Mutating a minibinder against a single-stranded DNA-binding protein

The target was a single-stranded DNA-binding protein from Flavobacteriia, possibly one domain of the full protein.

Target sequence: MNHVNLIGKVSSAPTFTQLNDGRKIAKFSMSTKEIYLDAEGKTKTRNNWHLLTAWGRWIKVLEELGQVGSEMAIEGKLVSRFYNSNGQKKYVSEVEVNDIILM

The starting binder had 80 residues: MLEFWLEVLEHVAGSPNLSRAQRRDALRRVLTRIYRMLGDPHAKAVGARLARRIAGLPSREDRLAEAARVREEVRRRARQ

Computed backbone of the complex, before any changes:
């Protein structure tokens, strides 16, 4: 099973790349808050950031409603990508969007 | 899985950032998924009906109260 659920806020403006065949890819990031206990047992929060990719019907949604600070629920899957950076491959985990619920 | 969508239900019901129409559409999608997960053969119709009911309440407090009633019904059915 490969299933990711996120509730959070858009943390970077989506970027859109149009492919030669007419398809668009959106890339954006989200922040989520994690609640944890510190070493003394006191409740604390911290932010986590996630890279997301979306296709198809979500392109228009993200173009119109995907500004920084937008609150969303995401269902998707974890995918691994390799990128060249300064002549070296880097391994990056991203969430491929299946569903977006605006909140 | 079910608890995630129940949390999304509360966020959508209480959101200050959605129009009535946006809230109704989001609730319909969330509630249809919830009732499909329960195995309800009428999930689409139930989802649409509950979405109209919750989104039609002008008070945030009333929308949250109704969403909480739905959450407790869903949890009860999930235990059966």

The site was mostly β-strand, with hydrophobic I7, A73, I101 and L102, acidic E71, E75 and D99, and the terminal M103, alongside helical W58 and L65. The binder met it with two helices and the loop between them. All structures and binding effects described here came from computation rather than measurement. Mutations always refer to the binder.

1. With E7R, predicted affinity was lower than for the starting design. Glutamate in the first helix had packed against target I7, and arginine did too. The charge was reversed, but the contacts did not explain the loss.

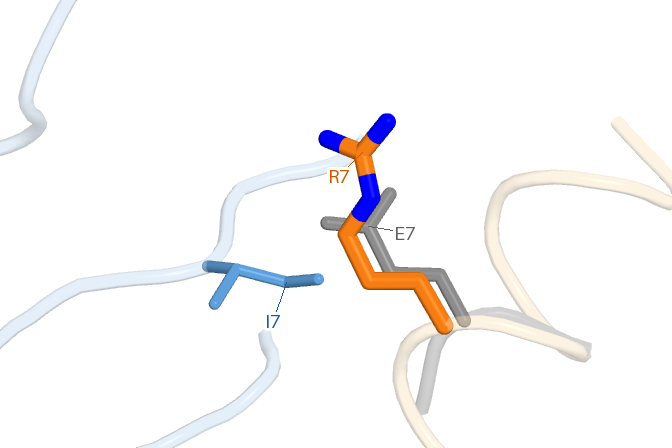
E7R beside target I7, with the old side chain gray, the new one orange and target residues blue. Dashes in these pictures mark polar contacts in a single prediction; only those that persist from model to model count as bonds in the text.

2. A26S was expected to enhance affinity. Alanine in the second helix had only grazed target I101 and L102, whereas serine hydrogen-bonded to the L102 backbone. Binder V12 also gained contact with target M103. A small hydroxyl side chain probably suited this spot by reaching the backbone with little added bulk. This mutant became the running best.

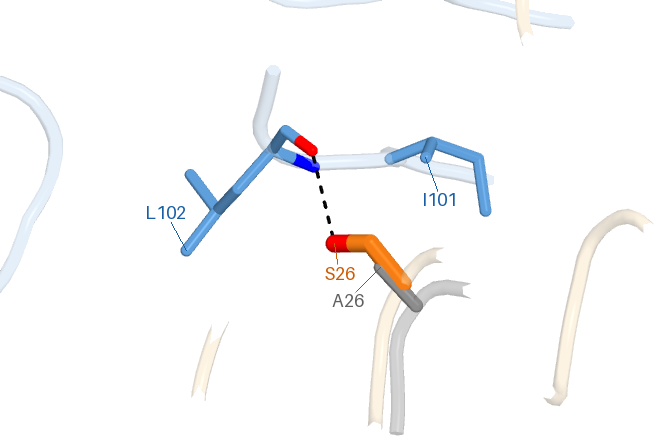
A26S with target I101 and L102.

3. E7D lowered predicted affinity relative to the running best. Aspartate kept the charge but, being one carbon shorter, lost steady contact with target I7. That may have outweighed a new contact between binder R29 and target W58.

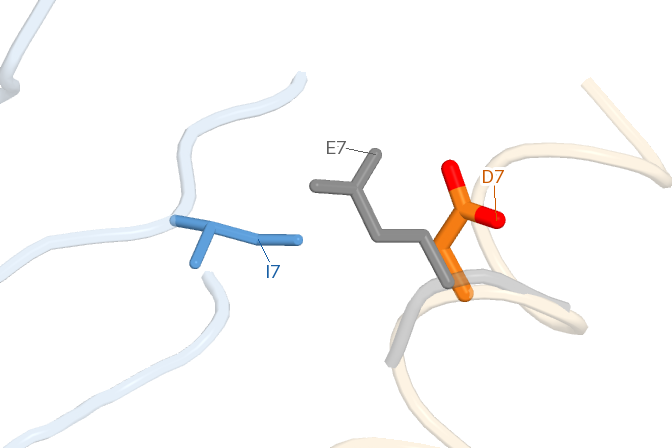
E7D with target I7.

4. The combination of E7P, H11Y, S26N and V30A was expected to reduce affinity. Proline, which tends to disrupt helices, lost contact with target I7. Tyrosine kept histidine's contact with target M103 but not with I7. Asparagine preserved the backbone hydrogen bond to target L102, while alanine scarcely reached target I101, where valine had packed. Binder W5 also shifted from target I101 toward A73. Weaker hydrophobic packing was a plausible cause, though no single mutation could be blamed.

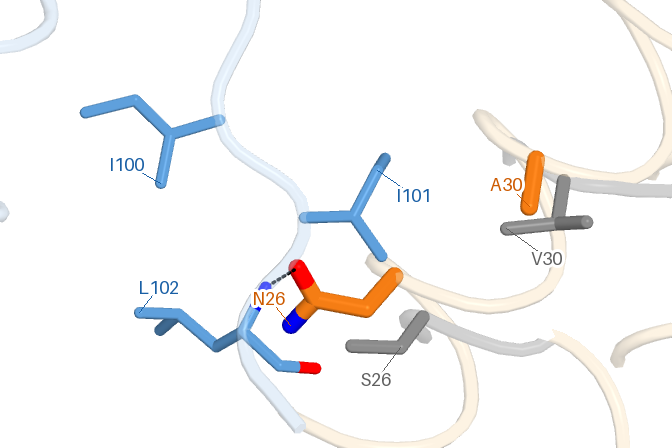
S26N and V30A with target I100, I101 and L102.

5. For R33K, predicted affinity was higher. Like arginine, lysine in the second helix formed salt bridges with target E75 and D99, and it added packing against D99. Its slimmer tip may have fitted this acidic pair better. The gain came even though binder V8 lost contact with target I101, and binder H11 with target I7. K33 joined S26 in the running best.

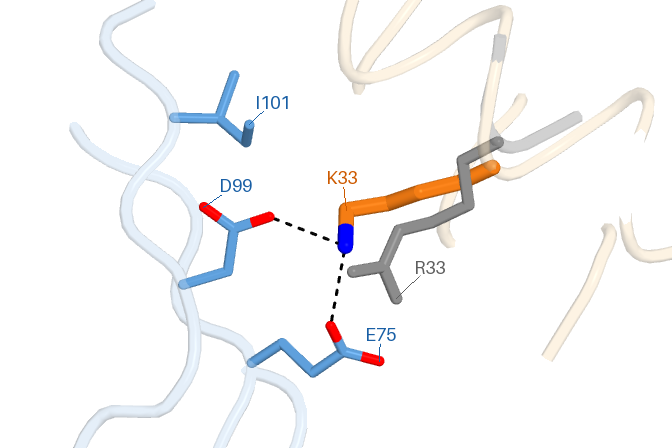
R33K with target E75, D99 and I101.

6. D25E left predicted affinity essentially unchanged. Neither acidic side chain made steady contact with the target from this second-helix position, so the extra length apparently mattered little. The running best kept D25.

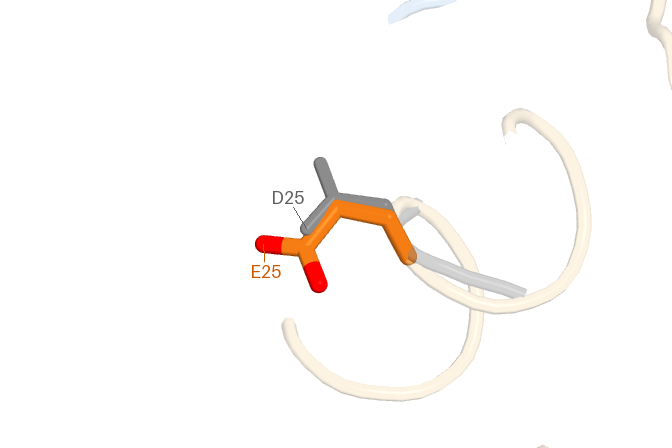
D25E, with no target residue near enough to be drawn.

7. Together, M1G, H11K, Q22M and L27A were expected to enhance affinity. Lysine packed against target I7 and M103, where histidine had been reaching only M103. Methionine at position 22 settled against target L65, which glutamine had only brushed. Glycine gave up the first residue's packing on target H3, and position 27 had no steady contact before or after. The long, flexible K11 and M22 plausibly improved hydrophobic coverage, but their contributions were not isolated. All four mutations were carried forward.

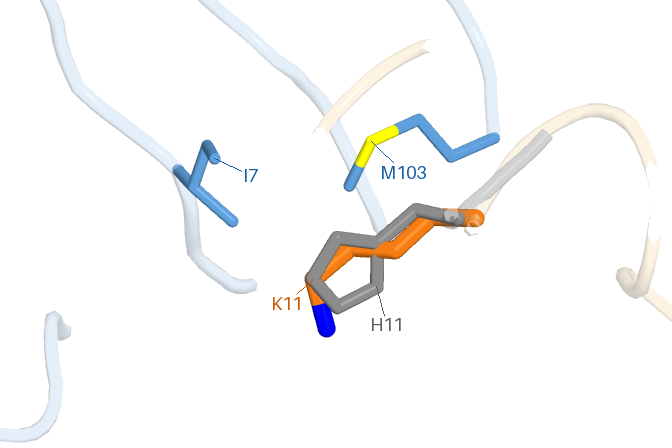
H11K with target I7 and M103.

8. Predicted affinity fell sharply with S26T. Threonine retained a hydroxyl but lost the hydrogen bond to the target L102 backbone. Binder V8, L18 and M22 lost packing on target M103, L102 and L65, respectively, and a new salt bridge from binder K11 to target E71 did not compensate. Branching so near the helix backbone may have misaligned the hydroxyl and nudged neighboring residues away.

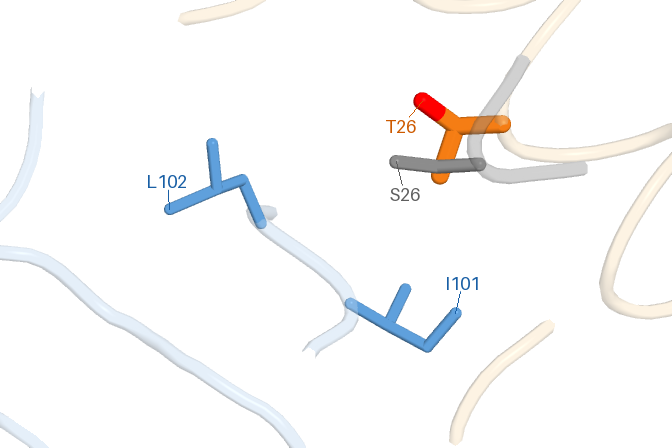
S26T with target I101 and L102.

9. The mutant carrying F4Y, K11R, S26E and R29Y had much lower predicted affinity. Y4 kept phenylalanine's packing on target N5, L6 and I7 and added backbone hydrogen bonds to L6 and I74. However, R11 lost target I7, and E26 lost the bond to target L102. Y29 hydrogen-bonded to target D99 but lacked arginine's salt bridge there and its bond to the I100 backbone. Packing on target M103 and L65 also thinned. These losses probably outweighed whatever Y4 offered.

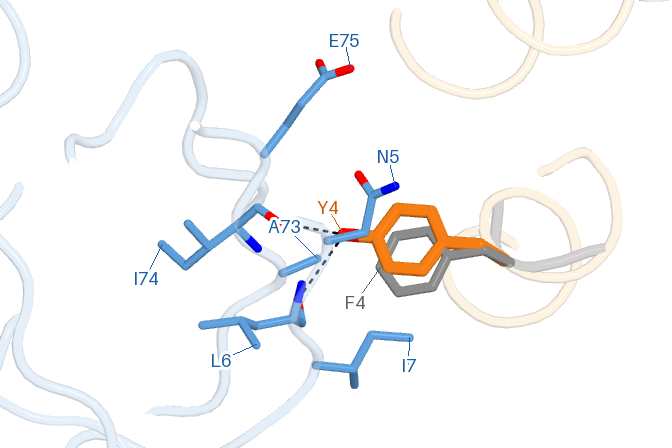
F4Y with target N5, L6, I7, A73, I74 and E75.

10. L18F was expected to reduce affinity greatly. In the connecting loop, both leucine and phenylalanine packed against target L102 and M103, so the contacts gave no clear explanation. The rigid ring may have fitted less comfortably there.

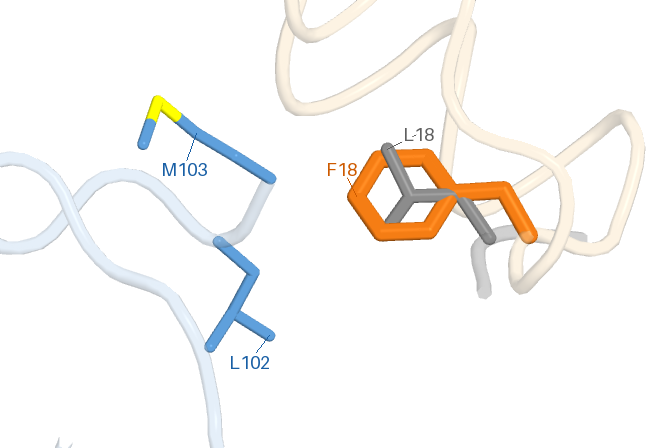
L18F with target L102 and M103.

11. With W5Y, M22F, R29Y and K33Y, predicted affinity was far lower. No reliable binding pose emerged, so new contacts could not be assigned. The mutations replaced the residues packing on target E75, I101 and L65 and removed both positive charges facing target E75 and D99. Tyrosine cannot form salt bridges, which offered one likely reason.

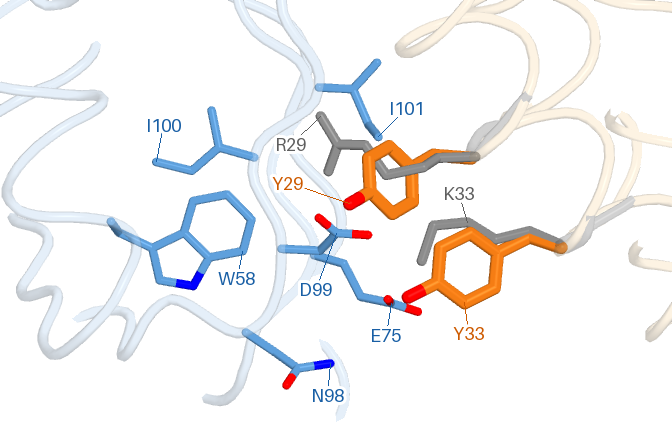
R29Y and K33Y laid onto the earlier design's pose, with target W58, E75, N98, D99, I100 and I101.

12. F4M, E7D, K11D and L18K together brought a large drop in predicted affinity. M4 lost the ring's contact with target L6, and neither aspartate packed on target I7. D11 also placed a negative charge near target E71, where repulsion was likely. K18 hydrogen-bonded to the target M103 backbone but gave up packing on L102. New contacts elsewhere with target W58, A73 and I101 did not offset the combined changes.

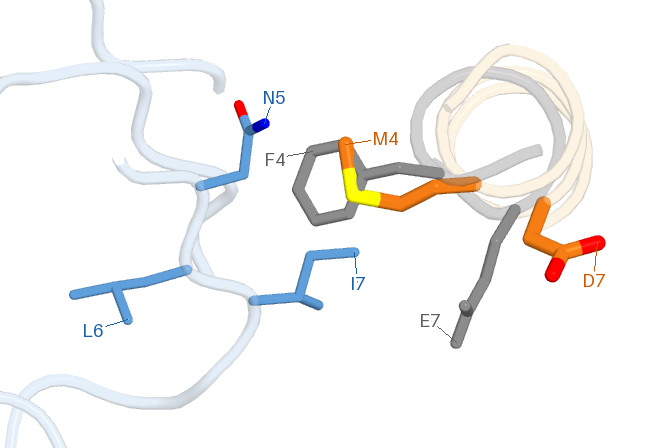
F4M and E7D with target N5, L6 and I7.

13. The set F4L, K11Q, L18R and R29D was expected to reduce affinity severely. No pose could be trusted, leaving only the old contacts as a guide. Leucine offered less surface than the ring that had covered target N5, L6 and I7, and arginine put charge where L18 had met target L102 and M103. Aspartate, replacing the partner of target D99, might have repelled it.

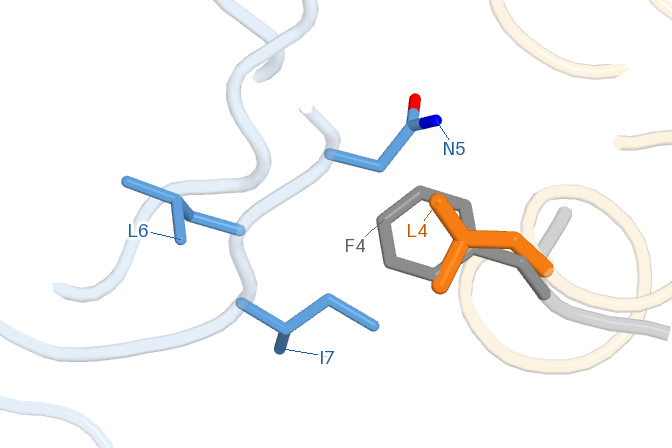
F4L with target N5, L6 and I7.

14. Predicted affinity was also much lower for F4Y, V8D, K11P and R29Y. The binding pose was again uncertain. Valine had packed on target I7, A73 and M103, a hydrophobic patch poorly suited to aspartate. Proline may have distorted the first helix, and Y29 could not retain the salt bridge to target D99. The individual effects remained unresolved.

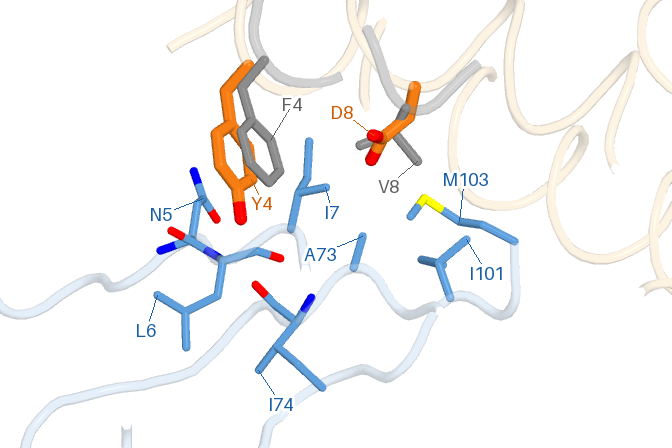
V8D and F4Y laid onto the earlier design's pose, with target N5, L6, I7, A73, I74, I101 and M103.

15. K33Q was expected to reduce affinity. Neutral glutamine lost both of lysine's salt bridges, to target E75 and D99, and made no steady contact in their place. This suggested that the acidic pair favored a positive charge over mere polarity.

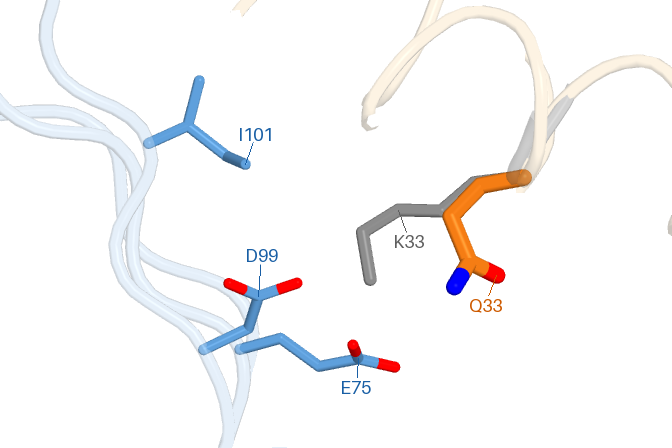
K33Q with target E75, D99 and I101.

16. K11R made little difference to predicted affinity. Arginine packed on target I7 and M103 just as lysine had, so either long, basic side chain seemed adequate. The running best retained K11.

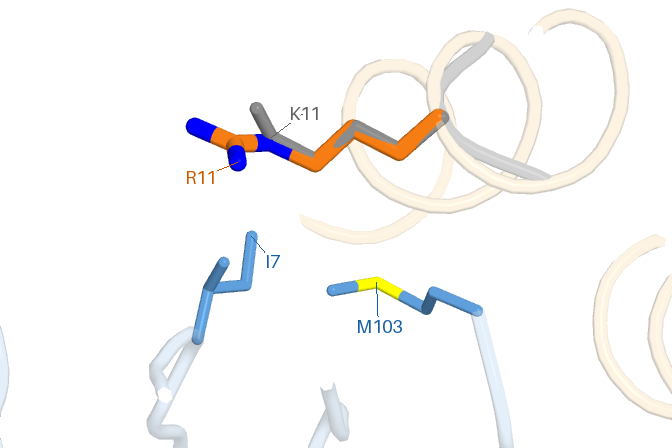
K11R with target I7 and M103.

The best design overall was mutant 7, which carried M1G, H11K, Q22M, A26S, L27A and R33K. Its predicted affinity was far higher than that of the starting design, and its interface was modelled with confidence.

Final sequence: GLEFWLEVLEKVAGSPNLSRAMRRDSARRVLTKIYRMLGDPHAKAVGARLARRIAGLPSREDRLAEAARVREEVRRRARQ

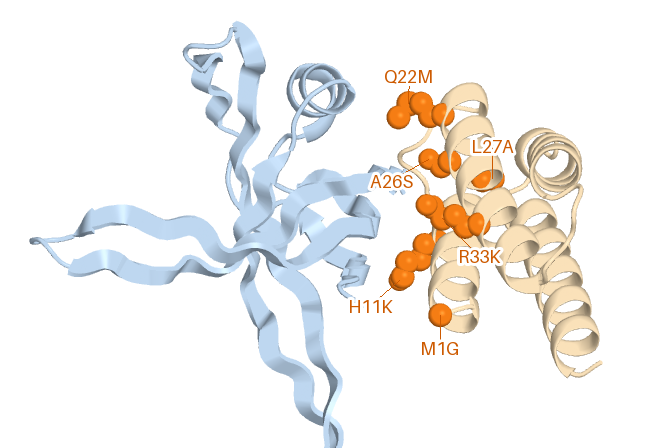
The final complex, with the target pale blue, the binder pale orange and side chains that differ from the start shown as orange spheres.

The predictions favored a binder that covered the target's hydrophobic strands while satisfying nearby backbone groups and acids. In the first helix, binder F4, W5, V8 and V12 supplied nonpolar packing across target I7, A73, I101 and M103, helped by glutamate at position 7 and lysine or arginine at 11. Binder L18, M22 and V30 covered target L102, L65 and I101, respectively. Small hydroxyl side chains, binder S15 and S26, bonded to the backbone of target M103 and L102, and positive binder R29 and K33 met the acidic patch of target D99 and E75.

Single mutations argued against threonine at binder position 26, phenylalanine at 18, arginine or aspartate at 7, and glutamine at 33. Less directly, the combined mutants argued against proline in the first helix, acidic residues at 8 or 11, and giving up R29.